Engineer: The target is a bacterial HicB-like antitoxin domain-containing protein, and the binder is a nanobody, each numbered sequentially along its chain.

Target: MKFIYPAVFKKKTDGGYAAYFPDLEFCEASGETLDDAIDNANEAARTWITVELEEDEPILPHVSDPEDILLAEDELIRNISVNIRFYEGWDE

Starting nanobody: EVQLVESGGGLVQPGGSLRLSCAASGFTSDDSIWIGWVRRAPGKGEELVARYSSLLDSTSYADSVKGRFTISADISKNTAYLQMNSLRVEDTAVYYCARIDGKYFLRIGLIQYWGQGTLVTVSS

Modelled complex:
């Protein structure tokens, strides 16, 4: 099952990137390059969504429109696509 | 060896204030430190009341304490704090410092390190 959430990437003073998700509370990642930070943001969002889906009454947040997100000058935004696989042993 | 040691608990009247500290030792982690405070009241389960991330200096609070509690950290001293203001009788609980090293969000089920707990009693 595929999930898409926007992530904001901020360039750090040491040359790397930090990322957060406006819609996923307290979901953050970082990397030494933008590509690394994107990969790590994907993994963080995957974990966040997987943990939420394991709750008794899971509540996935709405997906913000990237155009509604205010960005600072050193920030950029990317949609992060997460694919979560449900397997047969999940409900046994 | 990894240790978290809480302090600052005690008896306080409703409307009062208290500041908890959590001293950490034995950690070799670099930049991403995820710290939280969990409380356990008599007859109730565990509640994650406050979270802090050193990556973006982010904080998050349970609705039950929002506006009254403030989490902070002094990374150079490897110490986290929970400032508790406008205390109520229902805030009576054992408060535990909690920590995760890594790039994932803090949830009670994901907590790697726990302190011994410090008792806070709010009573007239």
């Amino acid at each position: 099952m595929k999930f898409i959430y926007p992530a904001v990437f901020k360039k750090k003073t040491d040359g790397g990137y930090a990322a957060y998700f406006p819609d996923l509370e307290f979901c953050e990642a970082s990397g030494e390059t933008l590509d690394d930070a994107i990969d790590n943001a994907n993994e963080a969002a995957r974990t966040w969504i997987t943990v939420e889906l394991e709750e008794d009454e899971p509540i996935l947040p709405h997906v913000s429109d990237p155009e509604d997100i205010l960005l600072a000058e050193d920030e950029l935004i990317r949609n992060i696509s997460v694919n979560i696989r449900f397997y047969e042993g999940w409900d046994e | 060896e990894v240790q978290l040691v809480e302090s600052g608990g005690g008896l306080v009247q409703p409307g009062g204030s208290l500041r908890l500290s959590c001293a950490a030792s034995g950690f070799t982690s670099d930049d991403s430190i995820w710290i939280g405070w969990v409380r356990r009241a008599p007859g109730k389960g565990e509640e994650l009341v406050a979270r802090y991330s050193s990556l973006l200096d982010s904080t998050s609070y349970a609705d039950s304490v929002k506006g009254r509690f403030t989490i902070s950290a002094d990374i150079s001293k490897n110490t986290a704090y929970l400032q508790m203001n406008s205390l109520r009788v229902e805030d009576t609980a054992v408060y535990y410092c909690a920590r995760i090293d890594g790039k994932y969000f803090l949830r009670i089920g994901l907590i790697q390190y726990w302190g011994q707990g410090t008792l806070v009693t709010v009573s007239s």

Analyst: All structures and binding outcomes here are predictions, with no measurements behind them.

Engineer: The first mutant combines W34M in CDR1 with R51Y and T59A in CDR2. W34 rests against target F26 and E28, R51 lies on F26 and forms a salt bridge with E25, and T59 grazes F26. What happens?

Analyst: Predicted affinity falls sharply, and no reliable pose emerges. Losing both a broad ring and a charge pair around F26 could explain it, though the mutations cannot be judged separately. The starting design remains the parent.

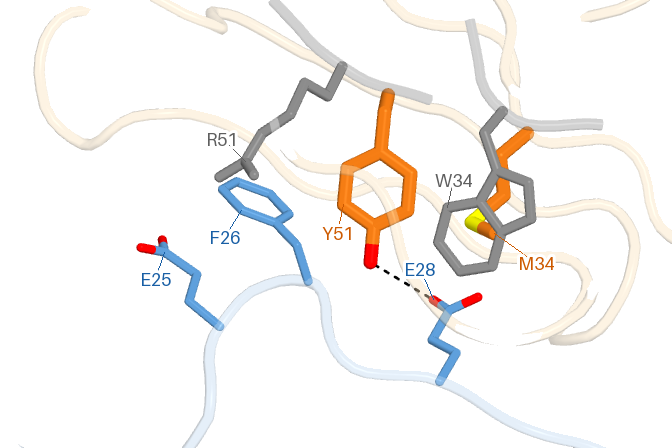
R51Y and W34M are shown near target E25, F26 and E28, with old side chains gray, new ones orange and target residues blue. Throughout, dashed lines are the polar contacts of just the one model drawn; the description keeps to bonds found in a majority of the models.

Engineer: What about S53V, L55S and F105W? S53 touches target F26 and hydrogen-bonds to E28, L55 covers strand residues A18, E28, A29 and S30, and F105 in CDR3 meets F26, T47 and W48.

Analyst: There is a large fall in predicted affinity, with no dependable pose. Valine lacks the hydroxyl, serine offers less nonpolar surface, and tryptophan needs more room; any of these might contribute.

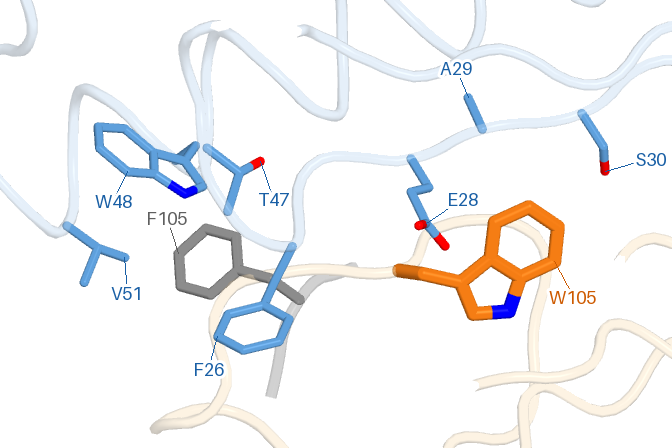
F105W is shown with target F26, T47, W48 and V51.

Engineer: And R51L alone, replacing the arginine that contacts target E25 and F26?

Analyst: Predicted affinity falls steeply, and the nanobody cannot be placed with confidence. Leucine is hydrophobic but shorter and uncharged, suggesting that this site needs arginine's reach and its pairing with E25.

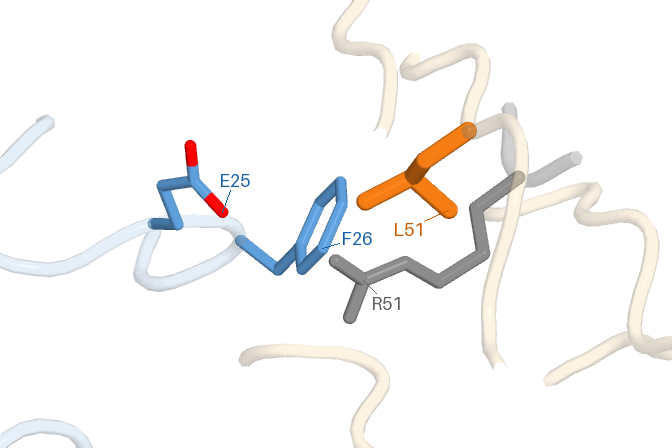
R51L appears beside target E25 and F26.

Engineer: Next come S32D, F105P and L106F. S32 in CDR1 has no stable contact, F105 sits against target F26, T47 and W48, and L106 only brushes F26.

Analyst: Predicted affinity rises, and this mutant becomes the parent. P105 nestles against target C27 and helix residues A44, T47 and W48. F106 lies against F26, and their backbones share a hydrogen bond. Binder R107 gains packing with target E52, and binder L110 with T47, while D32 makes no lasting contact. Proline may hold CDR3 in a shape that fits here, but no single mutation can take the credit.

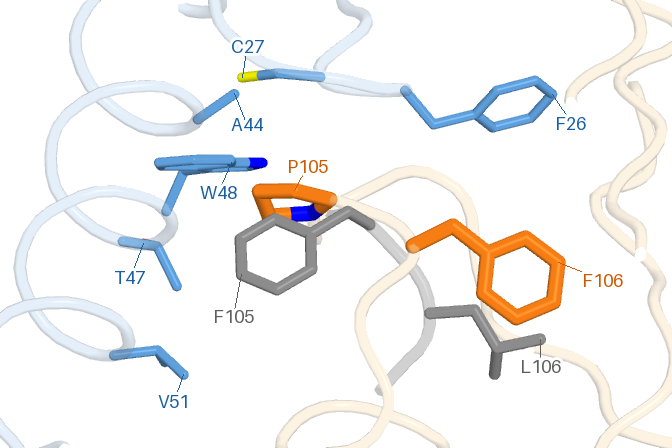
F105P and L106F are shown among target F26, C27, A44, T47 and W48.

Engineer: How does L56N fare on that parent? This CDR2 leucine contacts A18, Y20 and E28 on the target's strands.

Analyst: It brings a steep fall in predicted affinity and leaves the pose uncertain. A polar amide is probably a poor cover for the alanine methyl and tyrosine ring.

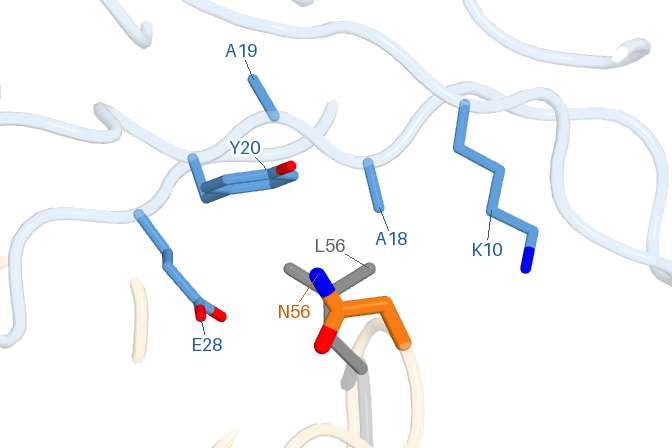
L56N is drawn with target A18, Y20 and E28.

Engineer: What if L56W replaces that leucine over target A18, Y20 and E28?

Analyst: Predicted affinity falls, though less than with asparagine. Tryptophan keeps those partners, adds target K10 and A19, and hydrogen-bonds to the A19 backbone. Binder D32 and L55 also reach target K12. However, L55 leaves target S30, and binder S58 loses its hydrogen bond to E28, so the larger ring may unsettle its neighbours.

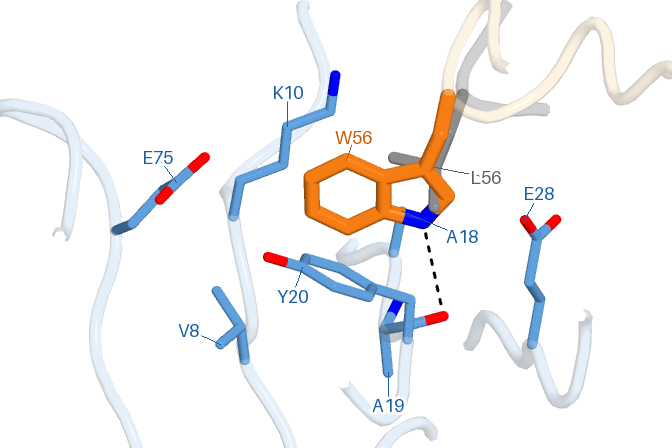
L56W is shown with target K10, A18, A19, Y20 and E28.

Engineer: Then R107W in CDR3? The arginine lies along target W48, V51 and E52, with a hydrogen bond to the W48 backbone and a salt bridge to E52.

Analyst: Predicted affinity falls far below the parent's, with no trustworthy pose. A rigid, neutral ring probably cannot reproduce arginine's mix of packing and charge pairing on this helix.

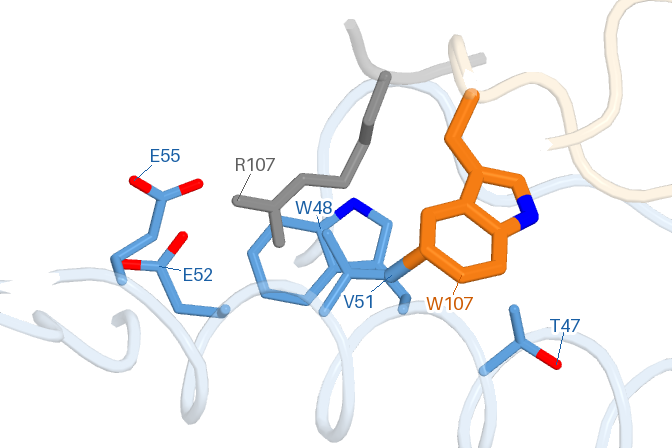
R107W appears alongside target W48, V51, E52 and E55.

Engineer: Y52I changes a CDR2 tyrosine that only skims target F26. What follows?

Analyst: A large fall in predicted affinity, and no settled pose. So faint a contact does not explain it; the tyrosine might instead support the shape of CDR2.

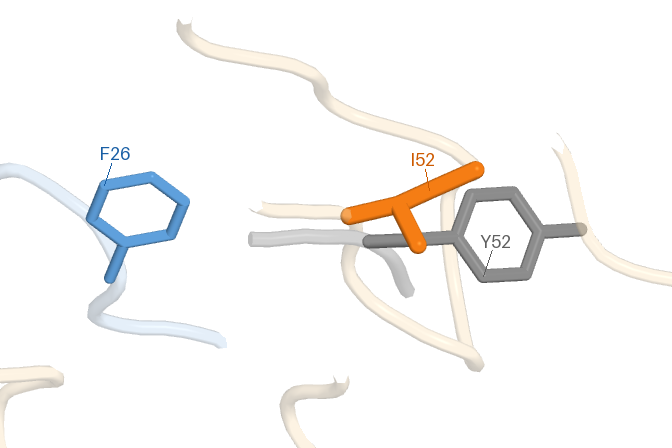
Y52I is shown near target F26.

Engineer: What does R51W do, given arginine's packing with target E25 and F26 and its salt bridge to E25?

Analyst: Predicted affinity falls sharply. Tryptophan still touches F26 but gives up E25. Binder S53 also loses its packing with F26, and binder S60 its hydrogen bond to E25. Aromatic contact apparently cannot replace this polar network.

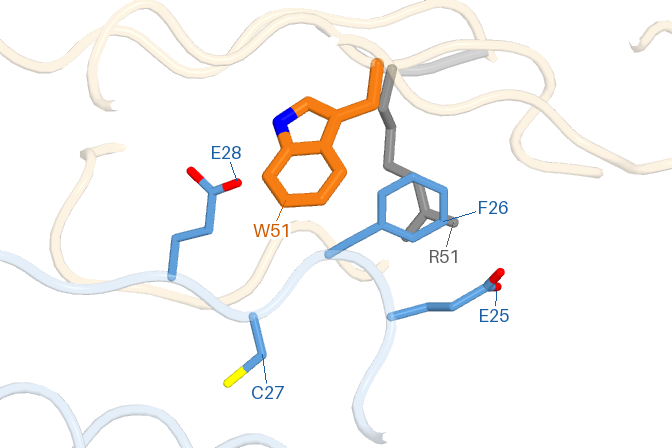
R51W is drawn beside target E25, F26, C27 and E28.

Engineer: And P105N, where the proline sits against target C27, A44, T47 and W48?

Analyst: Here predicted affinity falls. Asparagine retains only T47. Although binder Y104 picks up A44, the salt bridges from binder R51 to target E25 and from binder R107 to target E52 disappear. Proline's compact ring likely both fills this spot and steadies the loop.

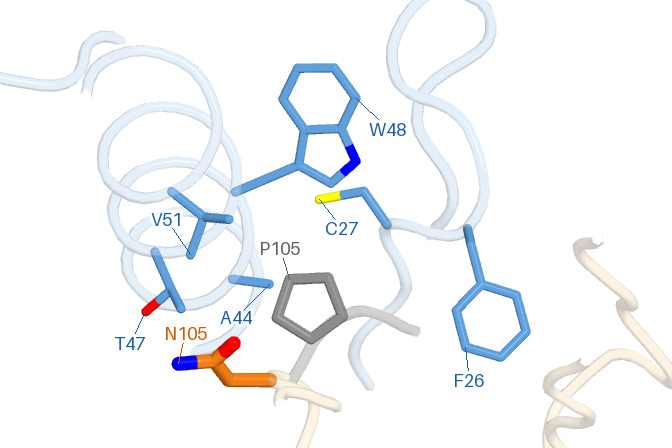
P105N is shown among target C27, A44, T47 and W48.

Engineer: S58 in CDR2 touches target F26 and hydrogen-bonds to E28. How about S58Y?

Analyst: The fall in predicted affinity is large. Tyrosine hydrogen-bonds to E28 and leans on it, but neither it nor binder S53 now packs against F26. A small side chain probably lets CDR2 sit close to both target residues.

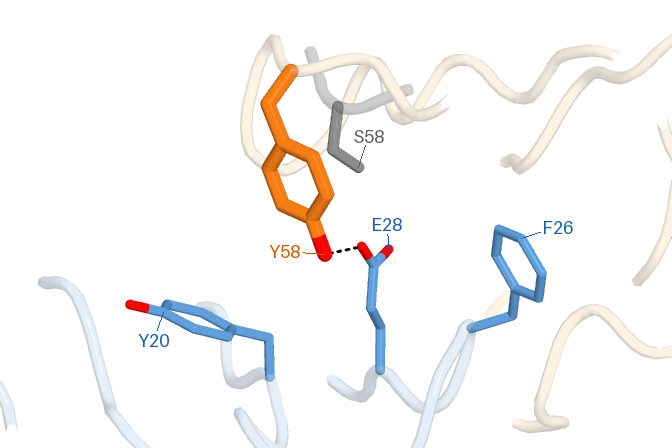
S58Y appears with target Y20, F26 and E28.

Engineer: Suppose R51I, S53D and R107K come together. The arginines pair with target E25 and E52 respectively, while S53 contacts F26 and hydrogen-bonds to E28.

Analyst: Predicted affinity falls steeply, without a convincing pose. Isoleucine removes a positive charge, aspartate could repel E28, and lysine keeps the charge but changes the hydrogen-bonding geometry. Whether lysine alone would be tolerated stays open.

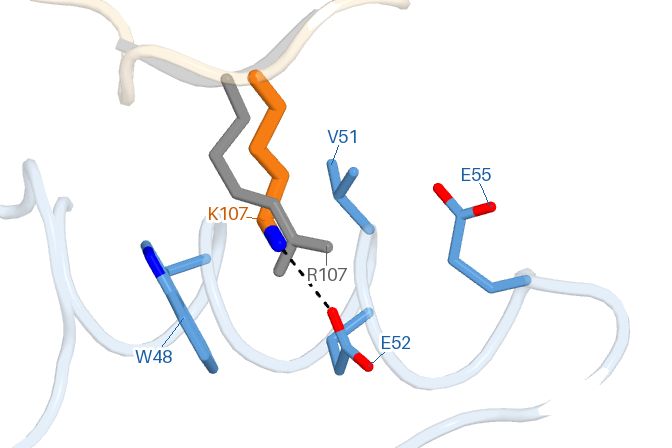
R107K is shown near target W48, V51, E52 and E55.

Engineer: What of S29F, L56F and I100G? Only L56 has steady target contacts, with A18, Y20 and E28; S29 lies in CDR1 and I100 in CDR3.

Analyst: This mutant's predicted affinity falls a long way. F56 keeps those partners and adds A19, and binder D32 engages target K12 and S30. But the binder loses R51's salt bridge, S53's packing with F26 and S58's hydrogen bond to E28. Bulk at 56 might displace CDR2, or glycine might loosen CDR3.

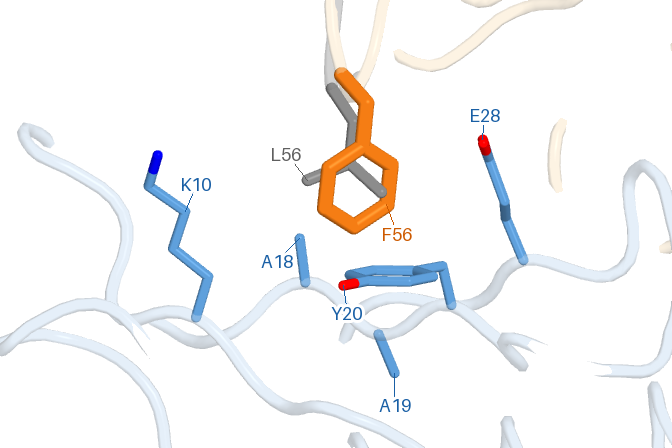
L56F is drawn with target A18, A19, Y20 and E28.

Engineer: Y104 in CDR3 rests on target T47. What happens with Y104V?

Analyst: Predicted affinity rises, so Y104V joins the parent. Valine makes no consistent contact with the target, which leaves the gain unexplained by contacts. One possibility is that a smaller, branched residue suits the loop beside P105.

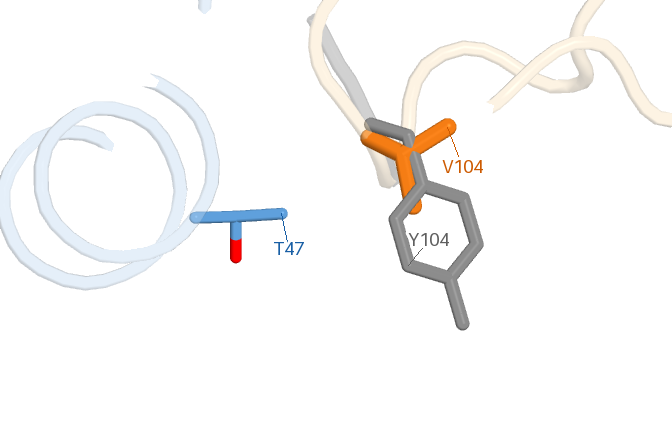
Y104V is shown near target T47.

Engineer: Now take R51S, L56N and R107S. R51 meets target E25 and F26, L56 covers A18, Y20 and E28, and R107 runs along W48, V51 and E52.

Analyst: Together they cause a sharp fall in predicted affinity, and the pose is unresolved. Removing two salt-bridging side chains and a hydrophobic one probably weakens several anchors at once. L56N was already unfavourable alone.

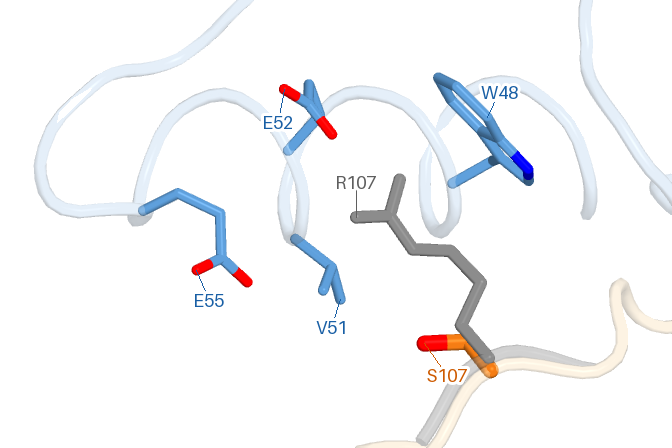
R107S, laid onto the earlier design's pose, is shown with target W48, V51, E52 and E55.

Engineer: How about three aromatics, R51W, L56F and P105F? The old residues contact target E25 and F26, the strand patch around Y20, and C27 plus the helix, respectively.

Analyst: Predicted affinity falls heavily, and the pose shifts. W51 keeps only F26, F56 covers the strand patch, and F105 merely grazes the target. Binder W34 and L48 gain packing, but binder S53, S58 and S60 each lose an interaction. The combined bulk may prevent a close fit.

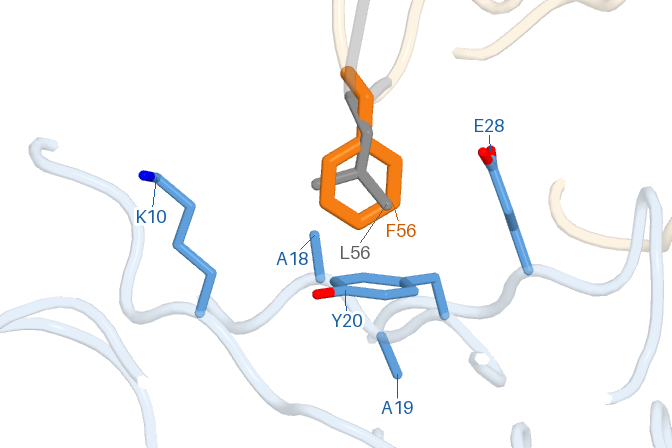
L56F appears beside target K10, A18, A19, Y20 and E28.

Engineer: Within CDR3, what about I100D, P105F and L110G? I100 has no stable target contact, P105 meets C27, A44, T47 and W48, and L110 covers T47 and V51.

Analyst: There is a steep fall in predicted affinity. F105 touches F26, T47 and W48, while D100 and G110 hold no steady contact. Binder L55 gains target A29, but binder R51 loses E25, and W34 its hydrogen bond to E28. Poorer packing on the helix may contribute, though the three effects are entangled.

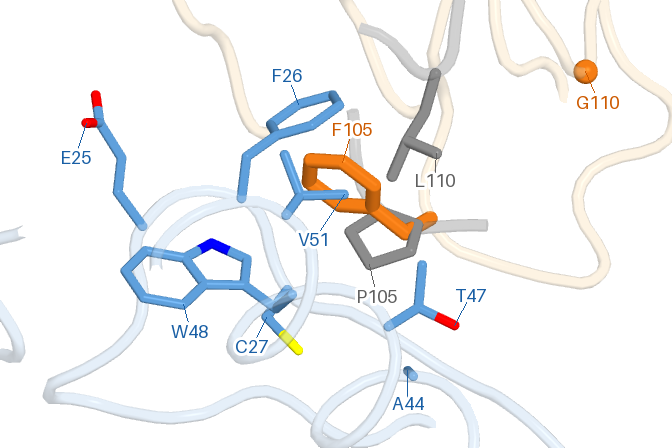
P105F and L110G are shown with target F26, C27, A44, T47, W48 and V51.

Engineer: K103 in CDR3 has no persistent target contact in this parent. What does K103N do?

Analyst: Predicted affinity rises, and the mutation is carried forward. Asparagine fits against target A29 and N40 and hydrogen-bonds to the S30 backbone, while binder L55 gains target K12. A short amide seems better matched to this strand backbone than a long, flexible lysine.

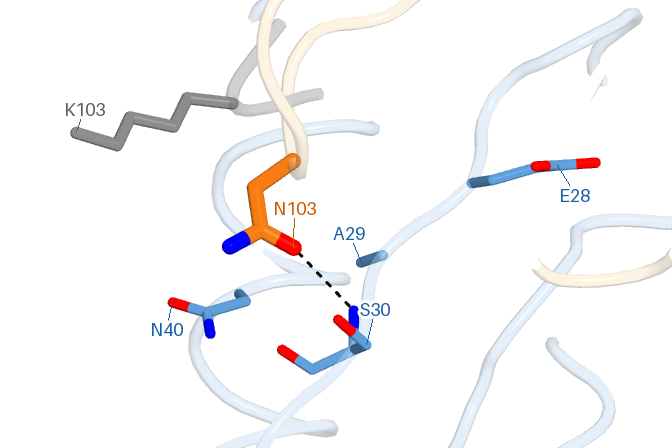
K103N is drawn with target E28, A29, S30 and N40.

Engineer: And T59S, at the CDR2 threonine that just brushes target F26?

Analyst: Predicted affinity is essentially unchanged, and the parent keeps threonine. Serine also grazes F26, although binder S58 stops packing against it. Threonine's methyl group appears to matter little.

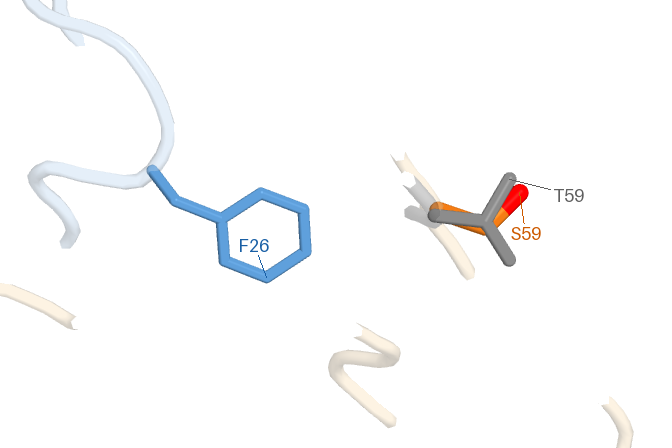
T59S is shown beside target F26.

Engineer: Which design comes out best overall?

Analyst: The one carrying S32D, K103N, Y104V, F105P and L106F. Its predicted affinity is far above the starting design's, and its interface is modelled with confidence.

Final nanobody: EVQLVESGGGLVQPGGSLRLSCAASGFTSDDDIWIGWVRRAPGKGEELVARYSSLLDSTSYADSVKGRFTISADISKNTAYLQMNSLRVEDTAVYYCARIDGNVPFRIGLIQYWGQGTLVTVSS

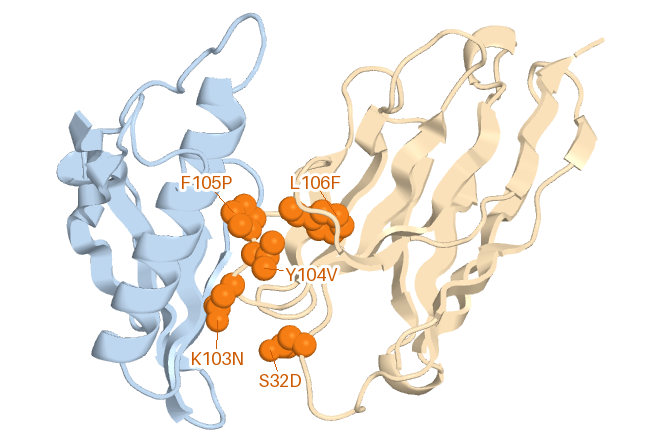
The final complex shows the target in pale blue and the binder in pale orange, with side chains that differ from the start as orange spheres.

Engineer: So what does this target want from a binder?

Analyst: The predictions favor close packing around target F26, flanked by salt bridges from binder R51 to target E25 and from binder R107 to target E52 and E55. On the strands, they favor small serines at binder 53 and 58, which join W34 in hydrogen-bonding to target E28, and leucines at 55 and 56 over target A18. In CDR3, they favor asparagine at 103 for the target backbone, valine over tyrosine at 104, and compact proline at 105, with F106 against target F26 and L110 on the helix.

They argue against neutral replacements for either arginine, a polar or oversized residue at 56, a bulky ring at 58, and treating binder Y52 as expendable because it hardly touches the target.